# Shaping a minibinder against an anti-sigma factor antagonist

One isoleucine on a helix of the target, an anti-sigma factor antagonist from Actinomadura, meets all three helices of a 64-residue minibinder as well as one of its loops.

Target sequence: MSHRHLPGGVTVVSVAGEVDLRTADRLHAYLQQARRSPAEHLVLDLTDTPLLDSTGLQVLVNAHLYATAHGATIRVAALAPMVQRVFAITRLDAHIGVHPTVEDALLAALTGRRPGGGSDDGNGLGGNTAHGESA

Starting binder: PSKEEMIEEGKRKMKKLLDENGGDKEEFEKLIEDLKGFDKEELAKQLKNYYKMFVFAFSFLKSQ

This is the structural model for those sequences.
């Protein structure tokens, strides 16, 4: 795994290989250390992650909960197609940004966009409510 | 129970979970179609993984 810090309070984490029971704890620990501060936005580049199972999903959701508690967001780029279908079936993609490319995810993070068209990223808890179009 | 019976029970459990939580059943049927290429042992394992993913996702969404 690797990461890079960008202007505008964004950290990109590039994940390589499968995220499953063997690797999920390492990803979790890496995400905790990769950000410069708890308030930084995360973008996970999953281009080289062909498999993400239920343990991987738990890491993503826990990272989302951590981010929102600190006024930040998490976005995923290049999510494996069958996992993307899980997000669509459950509508989890309304809460965790799903993007085709890292570039799309970065643009959304830097403009404060929420899944479903929100524009403000500064309000931590519950920022995507019905009134949260400012998010 | 046979592998076929376990697979059908797994599908029923997931459909019930979607009904209870307002999941997209049309997209679920597409997922099931995509899984038909798997052998029965692998399919049963995949259905268990998806069930866990759905349970966790819906649990999170209820807290929102």
């Amino acid at each position: 795994m690797s990461h890079r810090h960008l202007p505008g309070g964004v950290t990109v984490v590039s994940v390589a290989g499968e995220v499953d029971l063997r690797t999920a704890d390492r990803l979790h620990a890496y995400l905790q250390q990769a950000r410069r501060s708890p308030a930084e936005h995360l973008v996970l580049d999953l281009t080289d992650t062909p498999l993400l199972d239920s343990t991987g999903l738990q890491v993503l959701v826990n990272a989302h909960l951590y981010a929102t508690a600190h006024g930040a967001t998490i976005r995923v780029a290049a999510l494996a197609p069958m996992v993307q279908r899980v997000f669509a079936i459950t509508r989890l993609d309304a809460h965790i940004g799903v993007h085709p490319t890292v570039e799309d995810a970065l643009l959304a993070a830097l403009t404060g966009r929420r899944p479903g068209g929100g524009s403000d990223d500064g309000n931590g808890l519950g920022g995507n409510t019905a009134h949260g179009e400012s998010a | 129970p046979s592998k076929e019976e376990m697979i059908e029970e797994g599908k029923r459990k997931m459909k019930k979970l979607l009904d209870e939580n307002g999941g997209d059943k049309e997209e679920f049927e597409k997922l099931i179609e995509d899984l038909k290429g798997f052998d029965k042992e692998e399919l049963a394992k995949q259905l268990k993984n998806y069930y866990k993913m759905f349970v966790f996702a819906f649990s999170f969404l209820k807290s929102q």

That isoleucine is target I89. Nearby lie the target's charged R85 and a mostly nonpolar surface formed by M82, V86, T90 and L92. The binder's second helix covers M82 and R85, while its third also runs along target residues D53 to L65.

Every structure and binding outcome described here is computed, and none is measured. Each trial is compared with the parent sequence, the best design so far. Changes always refer to binder residues.

## 1. F60W

With F60W in the third helix, predicted binding stays about the same, and the parent sequence keeps F60. Both rings rest against target V61, H64, L65, L92 and H95, so the larger tryptophan seems to fit without adding anything useful.

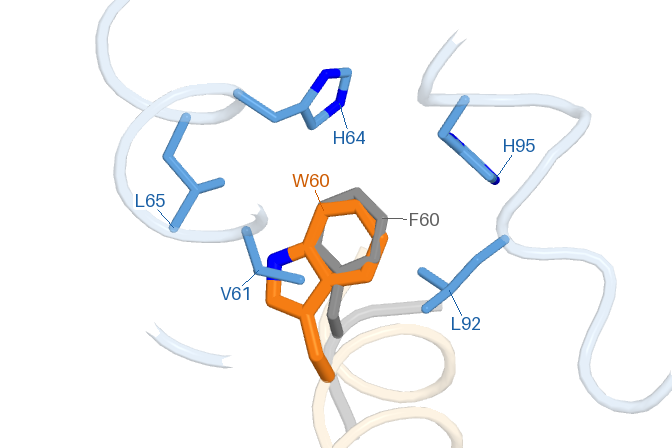
F60W beside target V61, H64, L65, L92 and H95, with the old side chain gray, the new one orange and target residues blue. These views use one predicted model apiece and draw its polar contacts as dashes; some don't hold up in repeat predictions, and the text doesn't count them.

## 2. L31E

L31E, in the second helix, is predicted to bind worse and is discarded. Leucine lies against target R85 and I89, whereas glutamate forms a salt bridge with R85 but leaves I89. The new charge pair apparently cannot repay the loss of nonpolar packing.

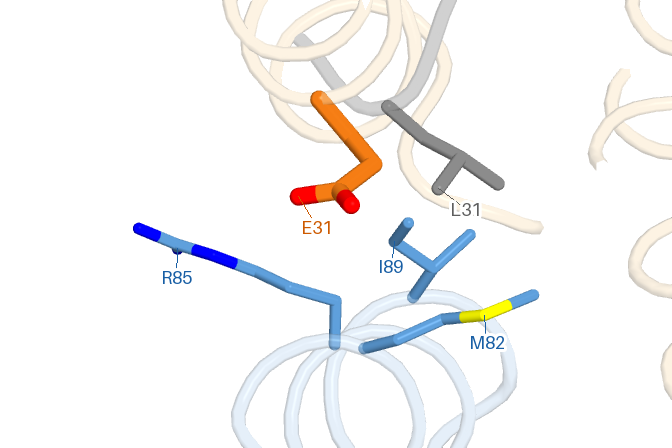
L31E with target M82, R85 and I89.

## 3. Y50L+M53I

The modelled interface deteriorates with Y50L+M53I, and neither third-helix change is kept. Tyrosine covers target M82 and V86, but leucine only grazes V86. Isoleucine retains methionine's contacts with target D53 and S54 while losing L57 and V86, and binder N49 loses its hydrogen bond to the S54 backbone. Shorter reach at either position could be responsible.

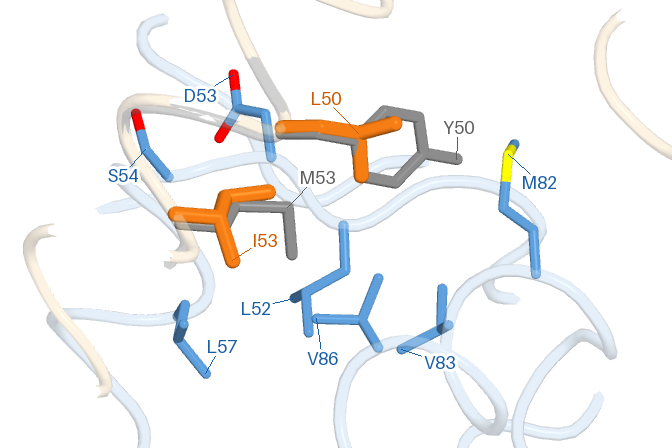
Y50L+M53I with target D53, S54, L57, M82 and V86.

## 4. F60L

F60L is predicted to bind more weakly, so phenylalanine stays. Leucine keeps target V61 but loses H64, L65, L92 and H95. Hydrophobic character alone seems insufficient here, and spanning this patch probably takes a broad ring.

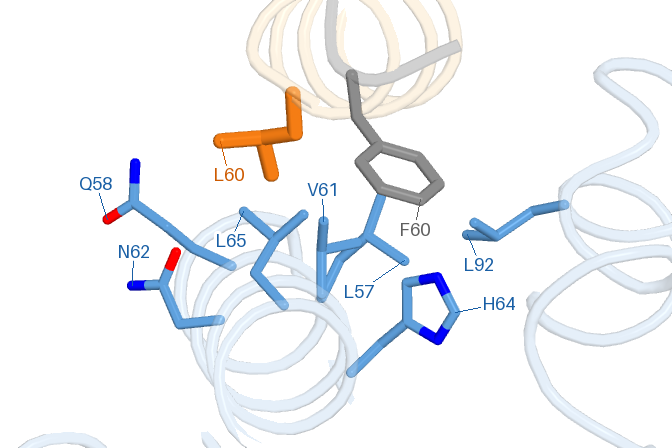
F60L facing target V61, H64, L65 and L92.

## 5. D34N

D34N leaves predicted binding essentially unchanged and is not adopted. The second-helix aspartate forms a salt bridge with target R85, while neutral asparagine touches M82 instead. This bridge appears dispensable, perhaps because binder E27 also pairs with R85.

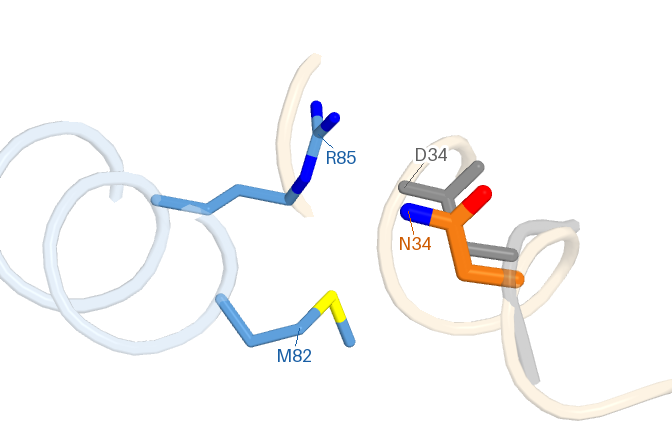
D34N near target M82 and R85.

## 6. D24L+D34K

Together, D24L+D34K are predicted to bind worse, and both are dropped. Loop residue 24 loses its backbone hydrogen bond to target I89, and binder L18 and L31 also lose touch with I89. Lysine at 34 trades the salt bridge with target R85 for contact with M82. A disturbed loop or a positive charge near the arginine could each do harm, and this trial cannot separate them.

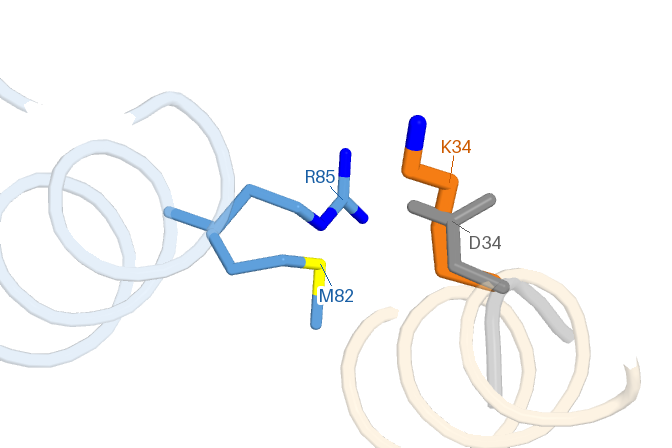
D34K with target M82 and R85.

## 7. D24N+L35F

With D24N+L35F, the modelled interface improves, and both changes enter the parent sequence. Asparagine preserves the backbone hydrogen bond and packing with target I89, while phenylalanine takes over leucine's contact with target M82. An aromatic ring may suit that methionine, but the contacts show no clear cause and neither change can be credited alone.

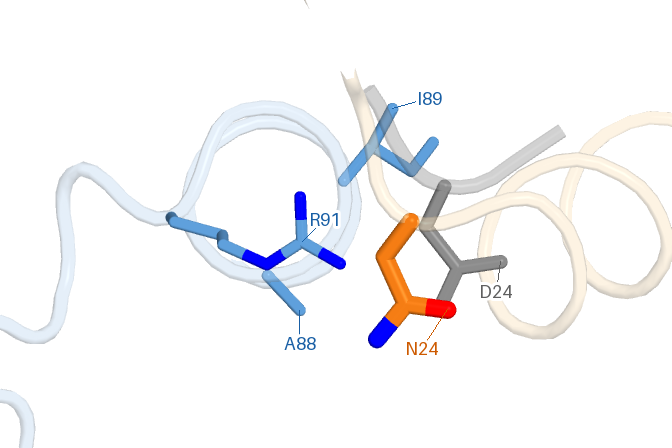
D24N beside target A88, I89 and R91.

## 8. E27A

E27A in the second helix is predicted to bind more weakly and is set aside. Alanine still touches target A88 and I89 but cannot form glutamate's salt bridge with R85. Given the tolerance for D34N, E27 appears to be the arginine's more important partner.

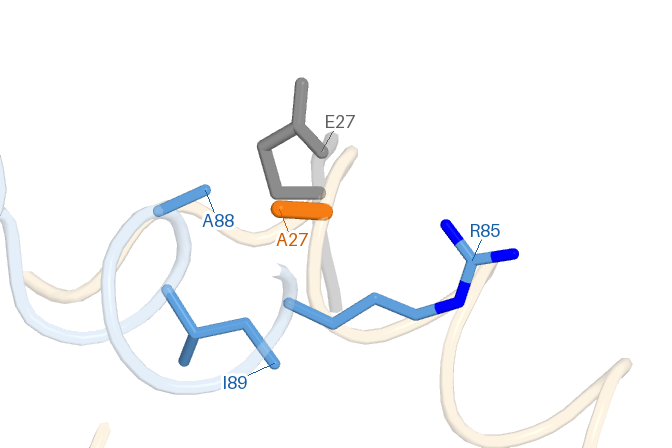
E27A with target R85, A88 and I89.

## 9. F56Q

After F56Q, the modelled interface deteriorates, so F56 remains. Its ring extends from the third helix across target L57, Q58 and V61. Glutamine gains a hydrogen bond to Q58 but abandons both nonpolar neighbours. That is probably a poor exchange, since water can already satisfy an exposed amide.

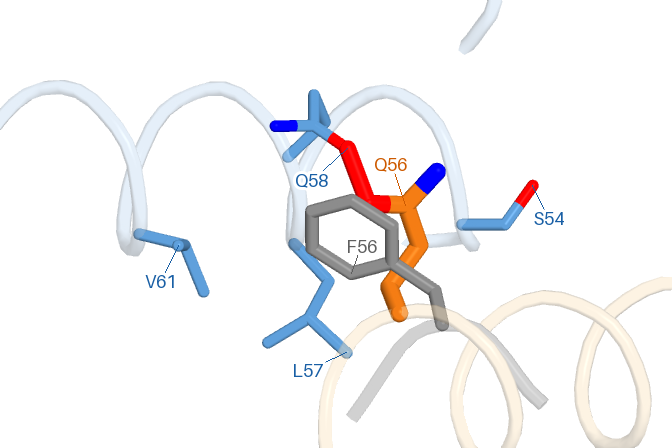
F56Q opposite target S54, L57, Q58 and V61.

## 10. F54L

F54L in the third helix is predicted to bind more tightly and joins the parent sequence. Leucine keeps target V86 and I89 while giving up T90. The contacts do not explain the gain, though the smaller side chain may settle more easily between the helices.

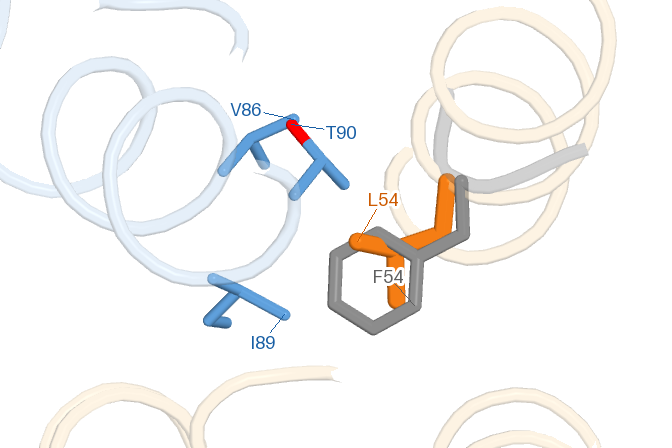
F54L against target V86, I89 and T90.

## 11. F60W

On the updated parent sequence, F60W makes no appreciable difference to predicted binding and is not kept. Tryptophan adds target H95 to the V61, H64, L65 and L92 that phenylalanine now covers. An extra contact need not mean a better interface.

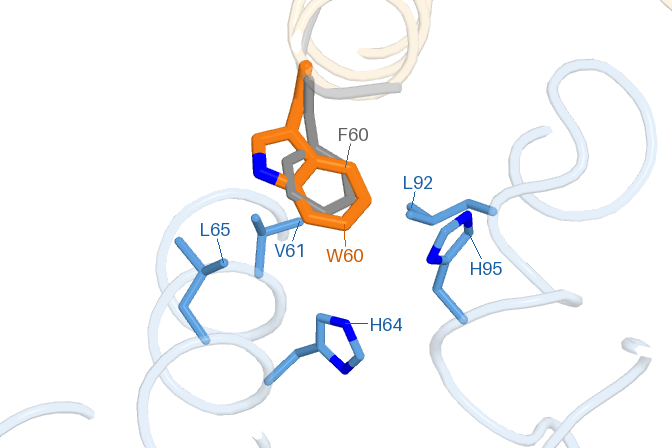
F60W among target V61, H64, L65, L92 and H95.

## 12. K52G

The modelled interface holds steady with K52G, and the parent sequence retains lysine. Either residue only brushes target S54, suggesting that this third-helix position contributes little to recognition, although glycine generally makes helices less stable.

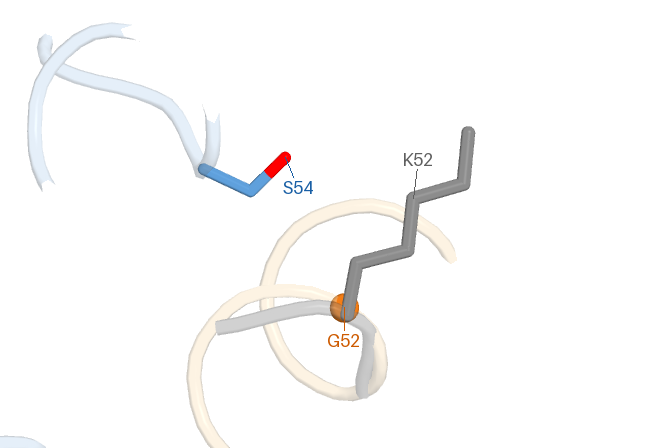
K52G near target S54.

## 13. K30A+F60W

K30A+F60W is predicted to bind about as well as the parent sequence, which stays in place. Alanine removes a positive charge close to target R85 while still touching it, and tryptophan again reaches target H95. Since F60W alone is neutral, any repulsion from K30 seems to cost little.

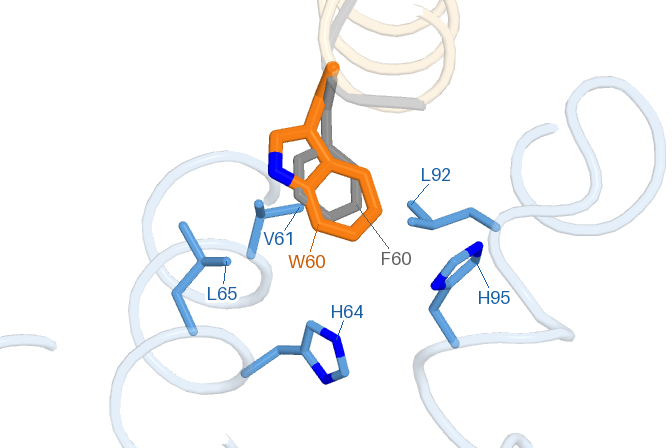
F60W with target V61, H64, L65, L92 and H95.

## 14. A57M

A57M in the third helix is predicted to bind far worse and is rejected. Alanine sits against target T90, while methionine also reaches L57, V86, F87 and L92. Elsewhere, binder L31 and D34 lose target M82, and binder N49 loses target D53. The added bulk probably wedges into a close fit and displaces the binder.

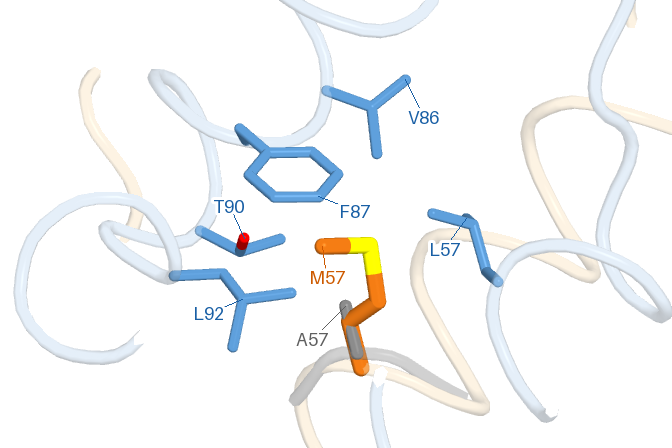
A57M with target L57, V86, F87, T90 and L92, the old binder superimposed on the new pose.

## 15. F28L

With F28L in the second helix, the design is predicted to bind better and becomes the parent sequence. Leucine touches target I89 just as phenylalanine does, and binder L18 in the first helix regains contact with I89. The smaller residue may let the binder close more snugly around the isoleucine.

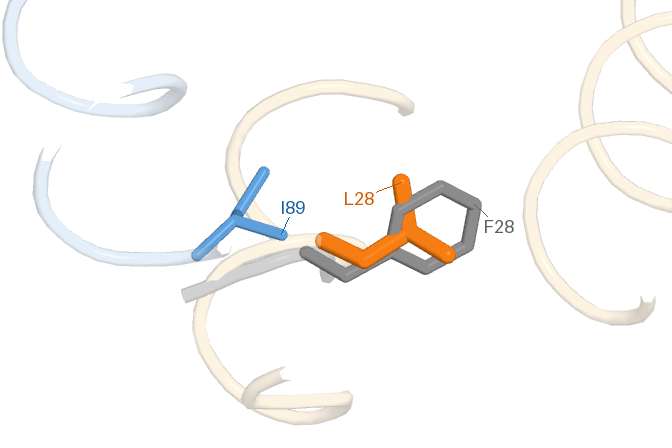
F28L beside target I89.

## 16. N24S

N24S has little effect on predicted binding, so asparagine stays. Serine loses the packing against target I89 but preserves the backbone hydrogen bond to it. The loop's backbone geometry therefore seems to matter more than this side chain's packing.

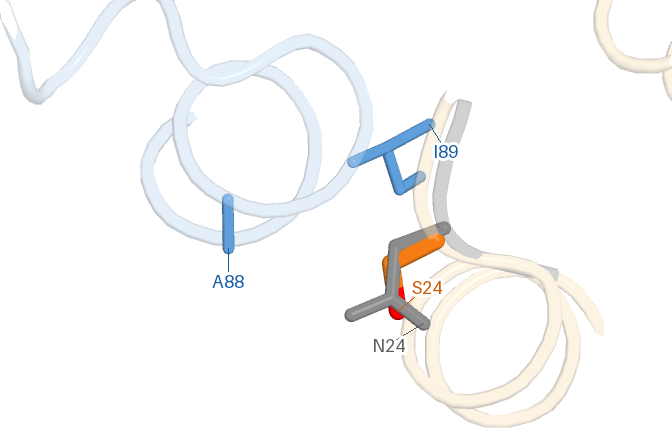
N24S next to target A88 and I89.

## 17. K30M

The modelled interface is about as good with K30M as without, and the change is not carried forward. Both long side chains lie against target R85. Along with the earlier alanine, this suggests a permissive position.

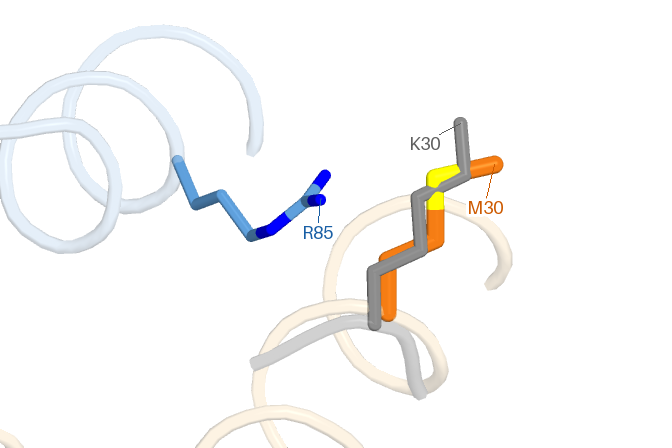
K30M alongside target R85.

## 18. G23H+Q46R

Under G23H+Q46R, the modelled interface deteriorates sharply, and neither change survives. Glycine scarcely meets target I89, whereas histidine presses against it and hydrogen-bonds to its backbone. However, binder N24 loses its own bond and packing there, and binder L18 loses contact too. Residue 46 merely shifts a glancing contact from target L51 to M82. Loop rearrangement is a plausible cause, though the changes are not tested separately.

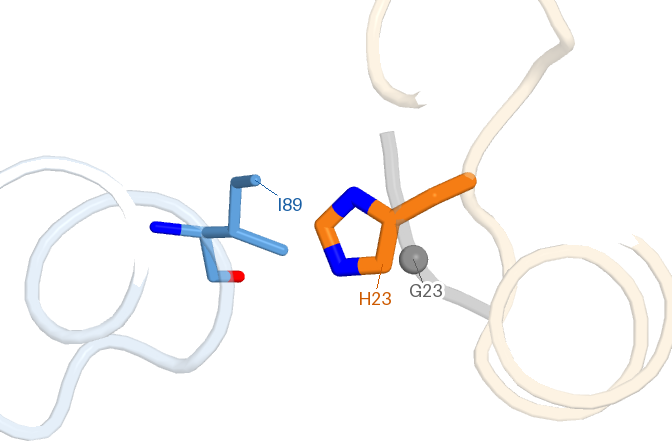
G23H at target I89, with the old binder overlaid on the new pose.

## 19. M53H+F60M

M53H+F60M is predicted to bind far more weakly and is discarded. Histidine keeps target D53, S54, L57 and V86, adding M82 and a hydrogen bond to the S54 backbone. Methionine at 60 holds only target V61, losing H64, L65 and L92. This resembles F60L, but burying a polar histidine may also carry a cost.

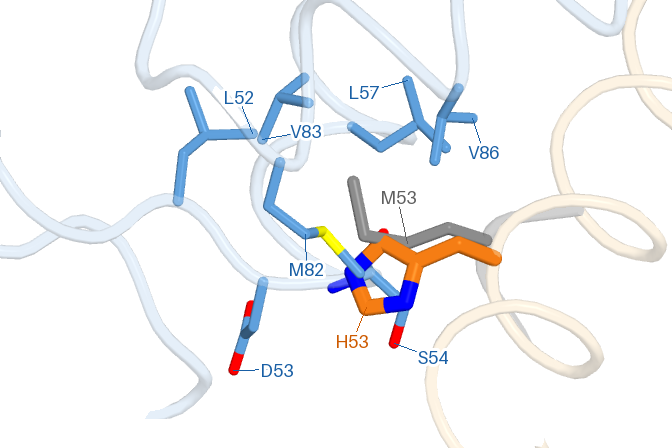
M53H among target D53, S54, L57, M82 and V86.

## The resulting design

The best design overall comes from trial 15. It carries D24N+F28L+L35F+F54L and is predicted to bind far better than the starting binder, with a confidently modelled interface.

Final sequence: PSKEEMIEEGKRKMKKLLDENGGNKEELEKLIEDFKGFDKEELAKQLKNYYKMLVFAFSFLKSQ

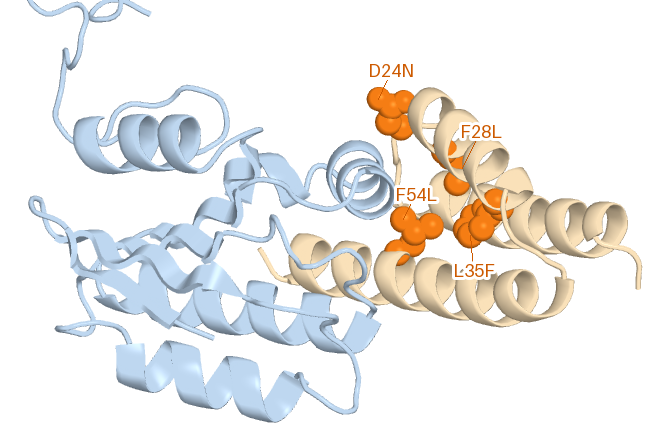
The final complex, with the target pale blue, the binder pale orange and side chains that differ from the start as orange spheres.

## What this target wants from a binder

The predictions favor a close nonpolar enclosure of target I89 by binder L18, L28, L31 and L54, with leucine preferred to phenylalanine at 28 and 54. They also favor a loop whose backbone hydrogen-bonds to I89, as it does with asparagine or serine at 24. Target R85 calls for an acidic partner at binder position 27, while positions 30 and 34 accept neutral replacements.

Along the third helix, the modelled interface does best with aromatic rings at 56 and 60, around target V61, and a small residue at 57, against target T90. Binder Y50 and M53 near target V86, and binder F35 on target M82, belong to the favored arrangement, although their evidence comes only from paired changes.

The predictions argue against adding bulk at 57, removing the ring at 60, disturbing the loop around 23 and 24, or trading nonpolar packing at 31 or 56 for a salt bridge or hydrogen bond.